The binder covered a mostly helical surface on a Rhizobium DUF982 domain-containing protein, running from an acidic loop and the start of a helix, across exposed leucines, to a basic patch. Every structure and outcome here was computed, and none came from a binding measurement.

Target sequence: MDKNYWPDPVALKLPELGIRTVENTYDAAAYLMEEWPVDHGEAYDRALRMCLLSIRGKKQPATARRAFIDAANEAHIHIKLAA

Starting antibody Fv: VH: EVQLVESGGGLIQPGGSLRLSCAASGFTVSSYFMSWVRQAPGKGLEWVSVIHISGTIYYADSVKGRFTISRDNSKNTLYLQMSSLRAEDTAVYYCARRIKLSLAYWGQGTMVTVSS VL: DIQMTQSPFTLSASVGDRVTITCRASQSIDKFLNWYQQKPGKAPKLLIYATSRLHSGVPSRFSGSESGTDFTLTISSLQPEDFATYYCQQSLEYPSTFGQGTKVEIK

Here is the predicted structure of the unmutated complex.
Amino acid sequence: MDKNYWPDPVALKLPELGIRTVENTYDAAAYLMEEWPVDHGEAYDRALRMCLLSIRGKKQPATARRAFIDAANEAHIHIKLAA
Amino acid sequence: EVQLVESGGGLIQPGGSLRLSCAASGFTVSSYFMSWVRQAPGKGLEWVSVIHISGTIYYADSVKGRFTISRDNSKNTLYLQMSSLRAEDTAVYYCARRIKLSLAYWGQGTMVTVSS
Amino acid sequence: DIQMTQSPFTLSASVGDRVTITCRASQSIDKFLNWYQQKPGKAPKLLIYATSRLHSGVPSRFSGSESGTDFTLTISSLQPEDFATYYCQQSLEYPSTFGQGTKVEIK
Repeated sequence: MDKNYWPDPVALKLPELGIRTVENTYDAAAYLMEEWPVDHGEAYDRALRMCLLSIRGKKQPATARRAFIDAANEAHIHIKLAA
Repeated sequence: EVQLVESGGGLIQPGGSLRLSCAASGFTVSSYFMSWVRQAPGKGLEWVSVIHISGTIYYADSVKGRFTISRDNSKNTLYLQMSSLRAEDTAVYYCARRIKLSLAYWGQGTMVTVSS
Repeated sequence: DIQMTQSPFTLSASVGDRVTITCRASQSIDKFLNWYQQKPGKAPKLLIYATSRLHSGVPSRFSGSESGTDFTLTISSLQPEDFATYYCQQSLEYPSTFGQGTKVEIK
């Protein structure tokens, strides 16, 4: 559980939910699957893959976090990274 | 409403060529990963090819070098150019749209028969 | 390449039965497993993606689960419209691969 933690959280503004802070890969995967404004895209597909692989210990949490940020940018979601 | 309509199937001799078309409506083909999947009569499903949004392409080993996937954005159409056809290529060919790492939308299929 | 082995190849069941179909991956595929239903003369229809997520409009009697590389599709109470062939598919790596199929027939 804690090995999927993101020391540098990602804050994003979701169209339906408003501002959310993402602190781990499990929550990121859940947002991509259930609360994302699109269901396709090159970065979106990679983000789902990296999150699921990270949850299974095949990829580092940082890889999943980077892919998630790229998916947010692709979907035109406003994000704020930790300083 | 999302629709996918395959066409261009038929009877062809071994060694022949055929181009399949998949006309899409309700969405833009270039905005999705698009796949071809085939099914030999009485057999299971076999993935054939995918074209990514970026244009990156992958093929099953059984068709590499003989089949070419492409798309024409002005006609909103996906293609499968088949050449050097063999009897084992006989199948119904489906096009499918990928979302959330799965093939959620399929066309009705078009039959290709490769026979002497 | 990742091979997907389904069992059984054919299953006879009655309306109301609990039906279980198994799919084994030759390597770890994480949660990249989809289930499809196909009726004769029709295109496949997505039932479950990411191992356990129901596709929109799929009845809740369908469920998916996994243990290691063994994946299970369960129909809790078989209905007349569920007599069909079911396929698993791994989507982790190219080439994407399907299981051989499981035909669910009326007993």

Numbering ran sequentially along each chain, rather than by an antibody scheme. The heavy-chain loops met target D39, E42 and D45, with heavy-chain L101 reaching target L48 and R49. Light-chain F32 lay against target R49, L52 and L53, while light-chain D30 and E66 paired with target R56. This design was the first running best, and each trial was built on and compared with the running best of the moment.

Trial 1 combined heavy-chain K100L with light-chain L92D and was predicted to bind far more weakly. The CDR-H3 lysine had hydrogen-bonded to the backbone of target M33 and rested against D39 and Y44, while the CDR-L3 leucine had covered target L53. No reliable complex emerged. Losing the lysine's amine or putting charge beside a leucine could each have been costly.

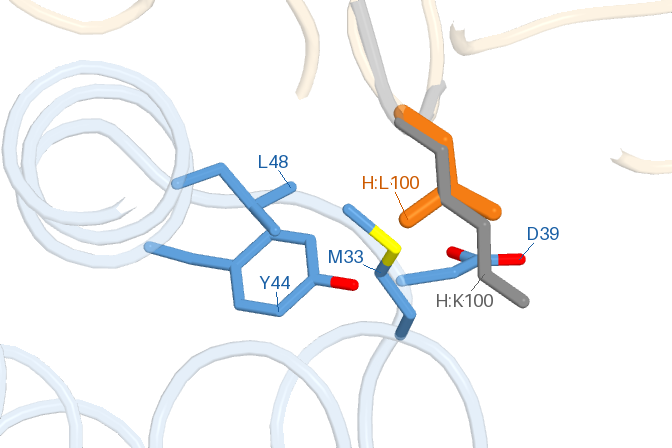
Heavy-chain K100L is overlaid on the earlier pose near target M33, D39 and Y44, with the old side chain gray, the new one orange and target residues blue. The close-ups each come from a single predicted structure, whose polar contacts are dashed; the text counts only contacts that most of the models share.

In trial 2, heavy-chain F33Y and light-chain R53W left predicted binding about the same. Tyrosine kept the CDR-H1 ring against target E42 and D45. In CDR-L2, tryptophan traded a salt bridge to target E34 for packing against A30, M33 and E34, perhaps an even exchange. Neither swap was kept.

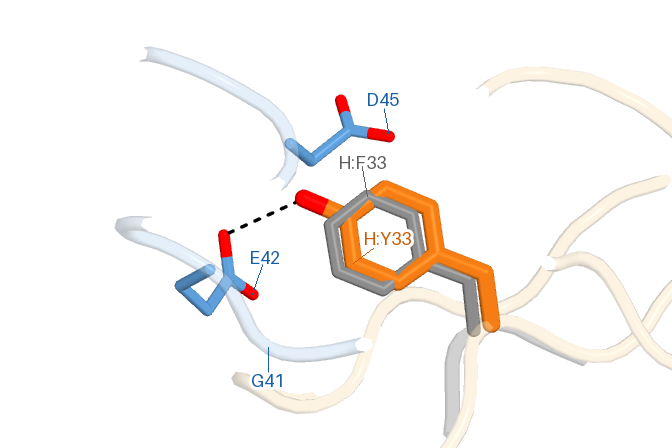
Heavy-chain F33Y is shown beside target G41, E42 and D45.

Predicted binding fell steeply in trial 3, with heavy-chain F33K and light-chain F32S. One lost ring had lain on target E42 and D45, the other on R49, L52 and L53. The variant could not be placed with confidence, so lost aromatic packing was only a plausible cause.

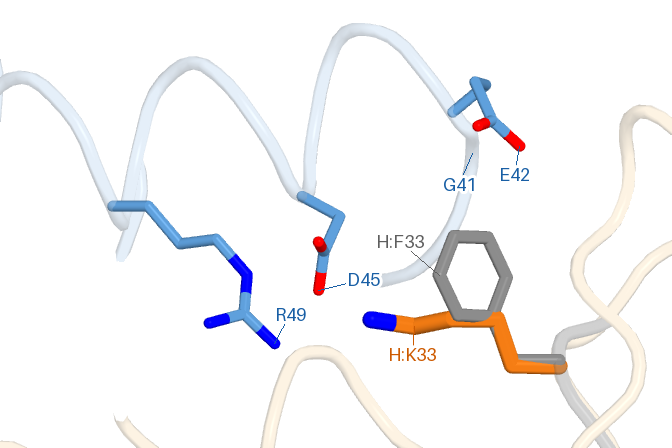
Heavy-chain F33K is overlaid on the earlier pose near target E42, D45 and R49.

Trial 4, heavy-chain G55E with light-chain K31L, was predicted to bind more tightly and became the running best. The CDR-L1 lysine had touched target L52; leucine instead leaned on R56, possibly helping by removing positive charge near that arginine. Heavy-chain position 55 made no lasting contact before or after. Heavy-chain Y32 gained a hydrogen bond to target H40 and light-chain D30 a salt bridge to target K58, although heavy-chain H52 lost its bond to target E42. Neither swap could be credited alone.

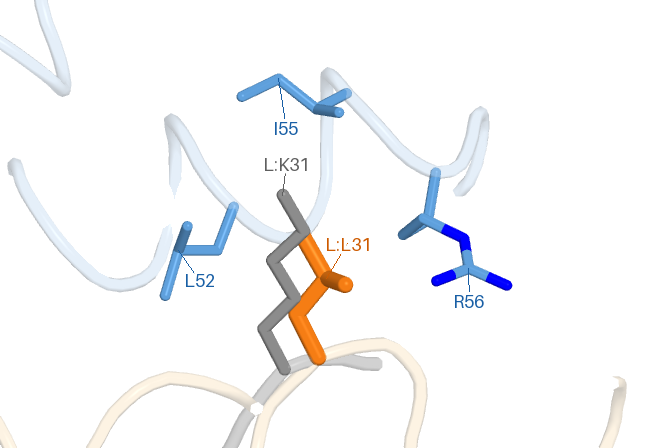
Light-chain K31L is shown with target L52, I55 and R56.

Light-chain F32L, in trial 5, made little difference to predicted binding and was not retained. Leucine gave up the ring's contact with target R49 but still covered L52 and L53, suggesting that a nonaromatic hydrophobe could serve here.

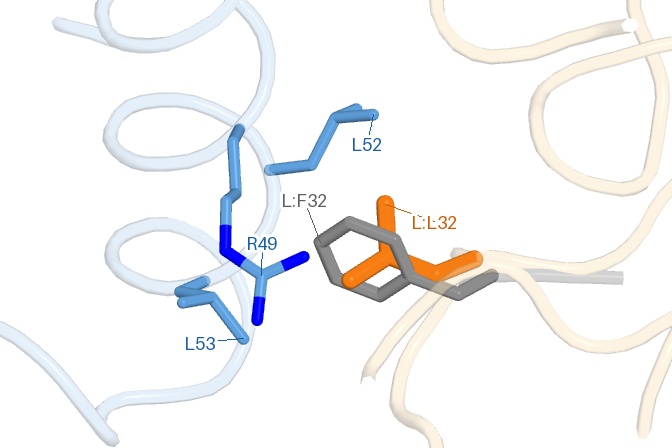
Light-chain F32L appears beside target R49, L52 and L53.

Trial 6 paired heavy-chain Y32G with light-chain L31P, and predicted binding was much weaker. The tyrosine had packed against and hydrogen-bonded to target H40, and the leucine had touched target R56. Glycine removed the ring and proline may have distorted CDR-L1, but there was no dependable structure to check.

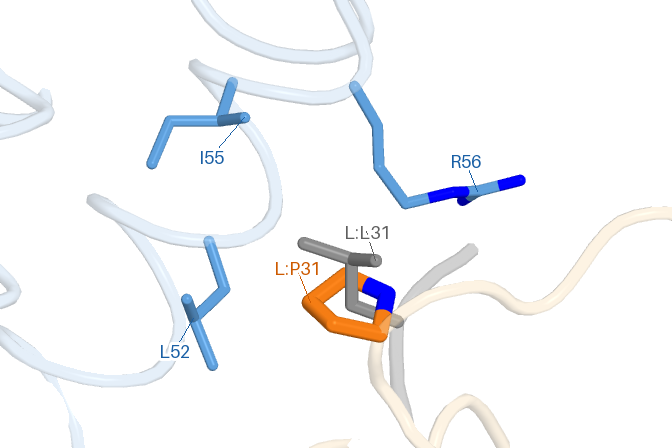
Light-chain L31P is drawn with target L52, I55 and R56.

With heavy-chain F33Y and R98N, trial 7 was predicted to bind far more weakly. The CDR-H3 arginine had formed a salt bridge with target D45 while sitting near the like charge of R49. Because F33Y had been tolerated in trial 2, suspicion fell on the asparagine or the combination, though the uncertain placement left the cause unexplained.

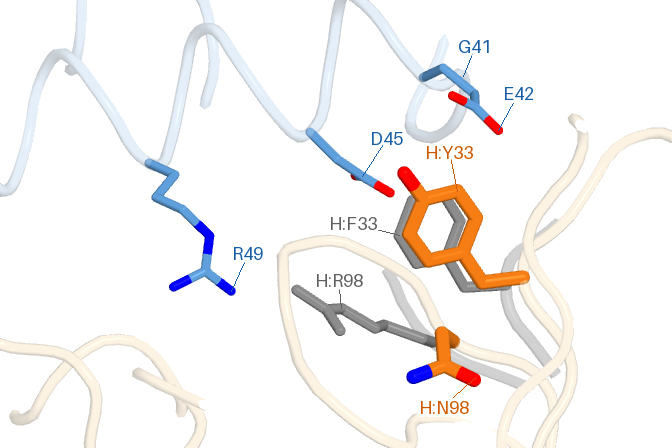
Heavy-chain F33Y and R98N are shown near target E42, D45 and R49.

Heavy-chain I57T and light-chain D30G weakened predicted binding in trial 8. Neither residue at heavy-chain position 57 steadily engaged the target. The aspartate, however, had rested on target R56 and paired with K58, whereas glycine only grazed R56. Losing an acid at this basic patch seemed the likelier cause, although heavy-chain Y32 also lost its hydrogen bond to target H40.

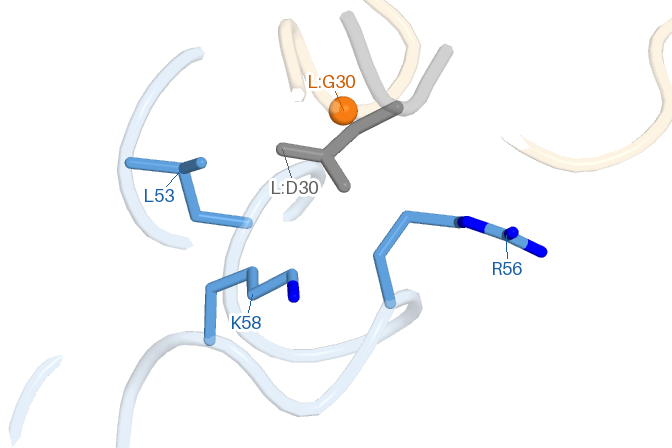
Light-chain D30G appears with target L53, R56 and K58.

Trial 9 introduced light-chain L31W and F32Y and was predicted to bind much more weakly. The old neighbours had together covered target R49, L52, L53 and R56. Enlarging both may have crowded CDR-L1 against the helix, but no trustworthy arrangement was found.

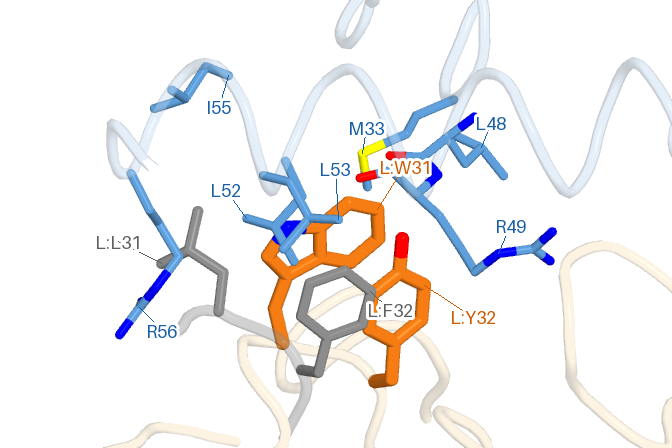
Light-chain L31W and F32Y are drawn near target R49, L52, L53 and R56.

In trial 10, heavy-chain F33D with light-chain R53K sharply weakened predicted binding. The arginine had touched target M33 and paired with E34, which a shorter lysine might reach less well. Aspartate replaced a ring beside target E42 and D45, inviting repulsion. Without a settled complex, both explanations remained inferences.

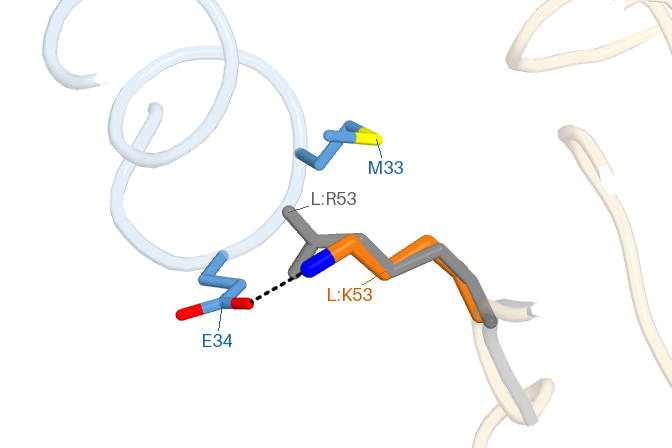
Light-chain R53K is shown beside target M33 and E34.

Heavy-chain F33Y and I53R gave trial 11 far weaker predicted binding. The CDR-H2 isoleucine had sat against target G41, where a long, charged arginine may not have fitted. The new contacts could not be determined, and the tyrosine's share was not isolated.

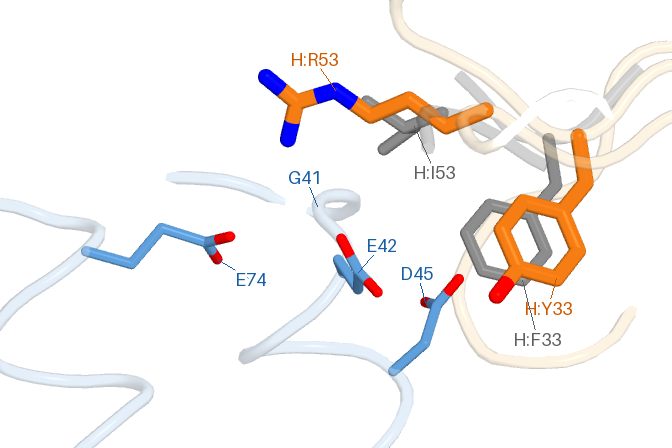
Heavy-chain F33Y and I53R appear with target G41, E42, D45 and E74.

Trial 12 made one swap, light-chain S91R, and was predicted to bind far more weakly. This CDR-L3 position kept its backbone hydrogen bond to target R49 and even gained a salt bridge to D45. But the new charge also lay close to R49, and repulsion or crowding probably outweighed the gain.

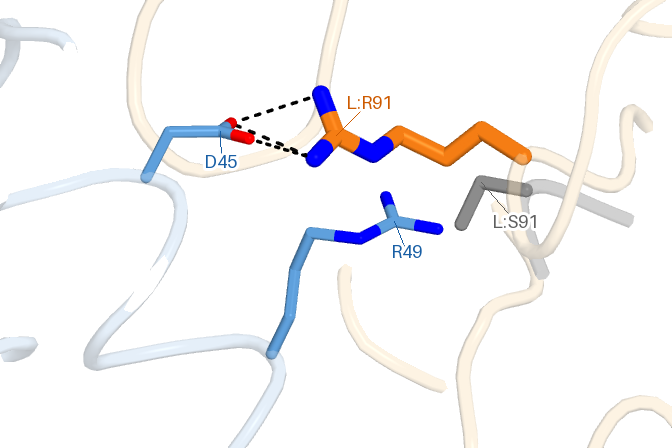
Light-chain S91R is drawn with target D45 and R49.

Predicted binding was essentially unchanged by heavy-chain F33N and light-chain D30E in trial 13. Asparagine replaced ring packing with a hydrogen bond to target D45, while the longer glutamate formed salt bridges to both target R56 and K58. The swaps may have been individually neutral or have offset each other, and neither was carried forward.

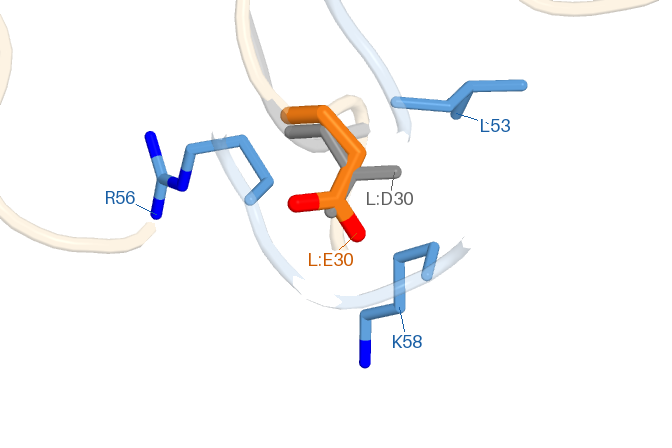
Light-chain D30E is shown near target L53, R56 and K58.

Trial 14, heavy-chain R98E with I99G, was predicted to bind more tightly, and both swaps entered the running best. Glutamate removed a positive charge near target R49, but turned the salt bridge with D45 into a like-charge encounter. Glycine surrendered most of the isoleucine's contact with target D39, which now paired with heavy-chain R97. A more flexible CDR-H3 may have allowed that pairing; the swapped residues' own contacts did not readily explain the gain.

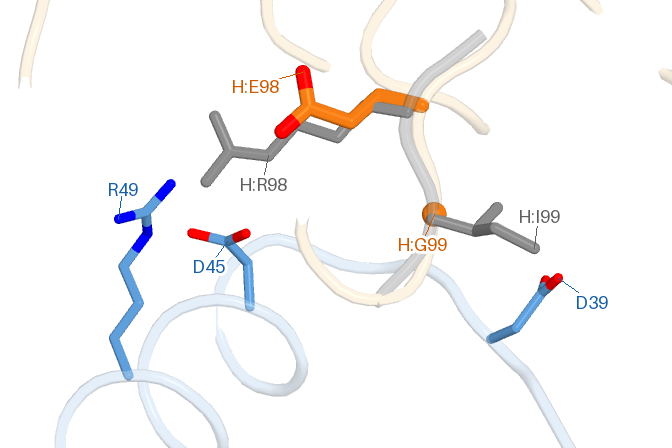
Heavy-chain R98E and I99G appear beside target D39, D45 and R49.

Light-chain L31Y tightened predicted binding in trial 15 and joined the running best. Where leucine had touched only target R56, tyrosine spread across L52, I55 and R56 and hydrogen-bonded to R56. A broad ring with a polar tip apparently suited this boundary between hydrophobic and charged surface.

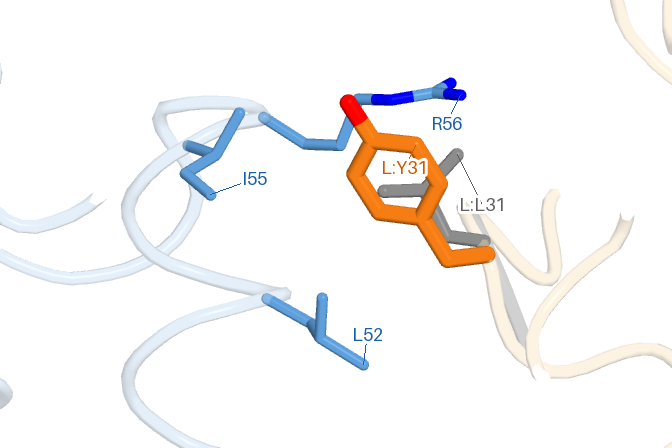
Light-chain L31Y is drawn with target L52, I55 and R56.

Trial 16 combined heavy-chain T28P and I53D and was predicted to bind more weakly. Position 28 had no persistent target contact either way. The isoleucine had packed against target G41 and E42, with a backbone hydrogen bond to E42, but aspartate scarcely reached E42. Neighbouring heavy-chain S54 also lost its hold on that glutamate.

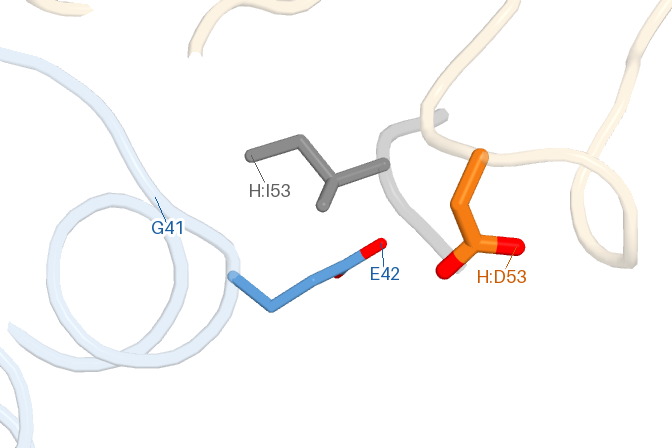
Heavy-chain I53D is shown beside target G41 and E42.

Heavy-chain I53D alone, in trial 17, was also predicted to bind more weakly. The same contacts disappeared, so the proline was not needed for the loss. The new acid was probably repelled by target E42, loosening CDR-H2.

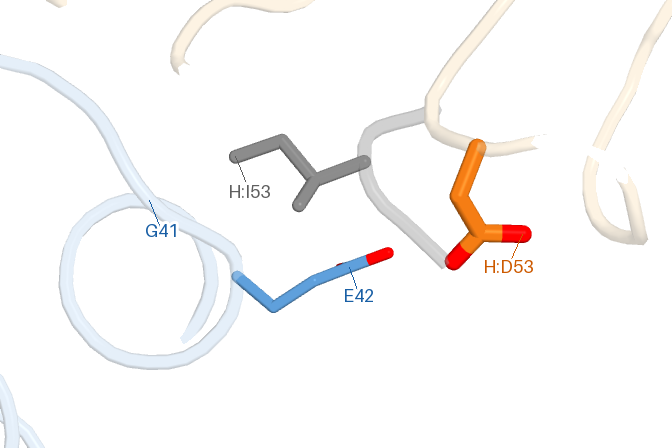
Heavy-chain I53D appears with target G41 and E42.

The overall best was the design from trial 15, predicted to bind far more tightly than the start. It carried heavy-chain G55E, R98E and I99G plus light-chain K31Y, and its interface was modelled with confidence.

Final sequence: VH: EVQLVESGGGLIQPGGSLRLSCAASGFTVSSYFMSWVRQAPGKGLEWVSVIHISETIYYADSVKGRFTISRDNSKNTLYLQMSSLRAEDTAVYYCAREGKLSLAYWGQGTMVTVSS VL: DIQMTQSPFTLSASVGDRVTITCRASQSIDYFLNWYQQKPGKAPKLLIYATSRLHSGVPSRFSGSESGTDFTLTISSLQPEDFATYYCQQSLEYPSTFGQGTKVEIK

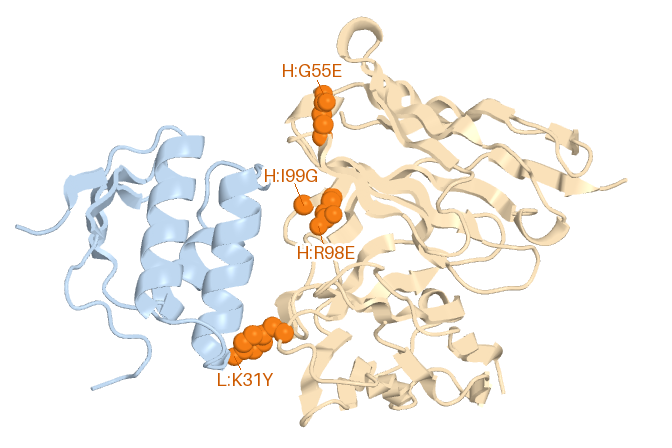
The whole final complex is shown with the target pale blue, the binder pale orange and side chains differing from the start as orange spheres.

At the target's basic end, the predictions favored an acid at light-chain position 30, tyrosine at 31, and phenylalanine or leucine at 32 over the target's leucines. At the acidic end, they favored keeping heavy-chain Y32 on target H40, heavy-chain I53 and S54 around target G41 and E42, and heavy-chain K100 reaching target M33, although much of that evidence came from paired swaps. Heavy-chain E98 and G99 were supported only together, and heavy-chain position 33 tolerated neutral replacements in some combinations.

The predictions disfavored charge at heavy-chain position 53, arginine at light-chain position 91 and, less certainly, charge at heavy-chain position 33 or proline or tryptophan at light-chain position 31. Overall, they favored close packing with charges suited to all their neighbours, since an added salt bridge alone did not ensure tighter predicted binding.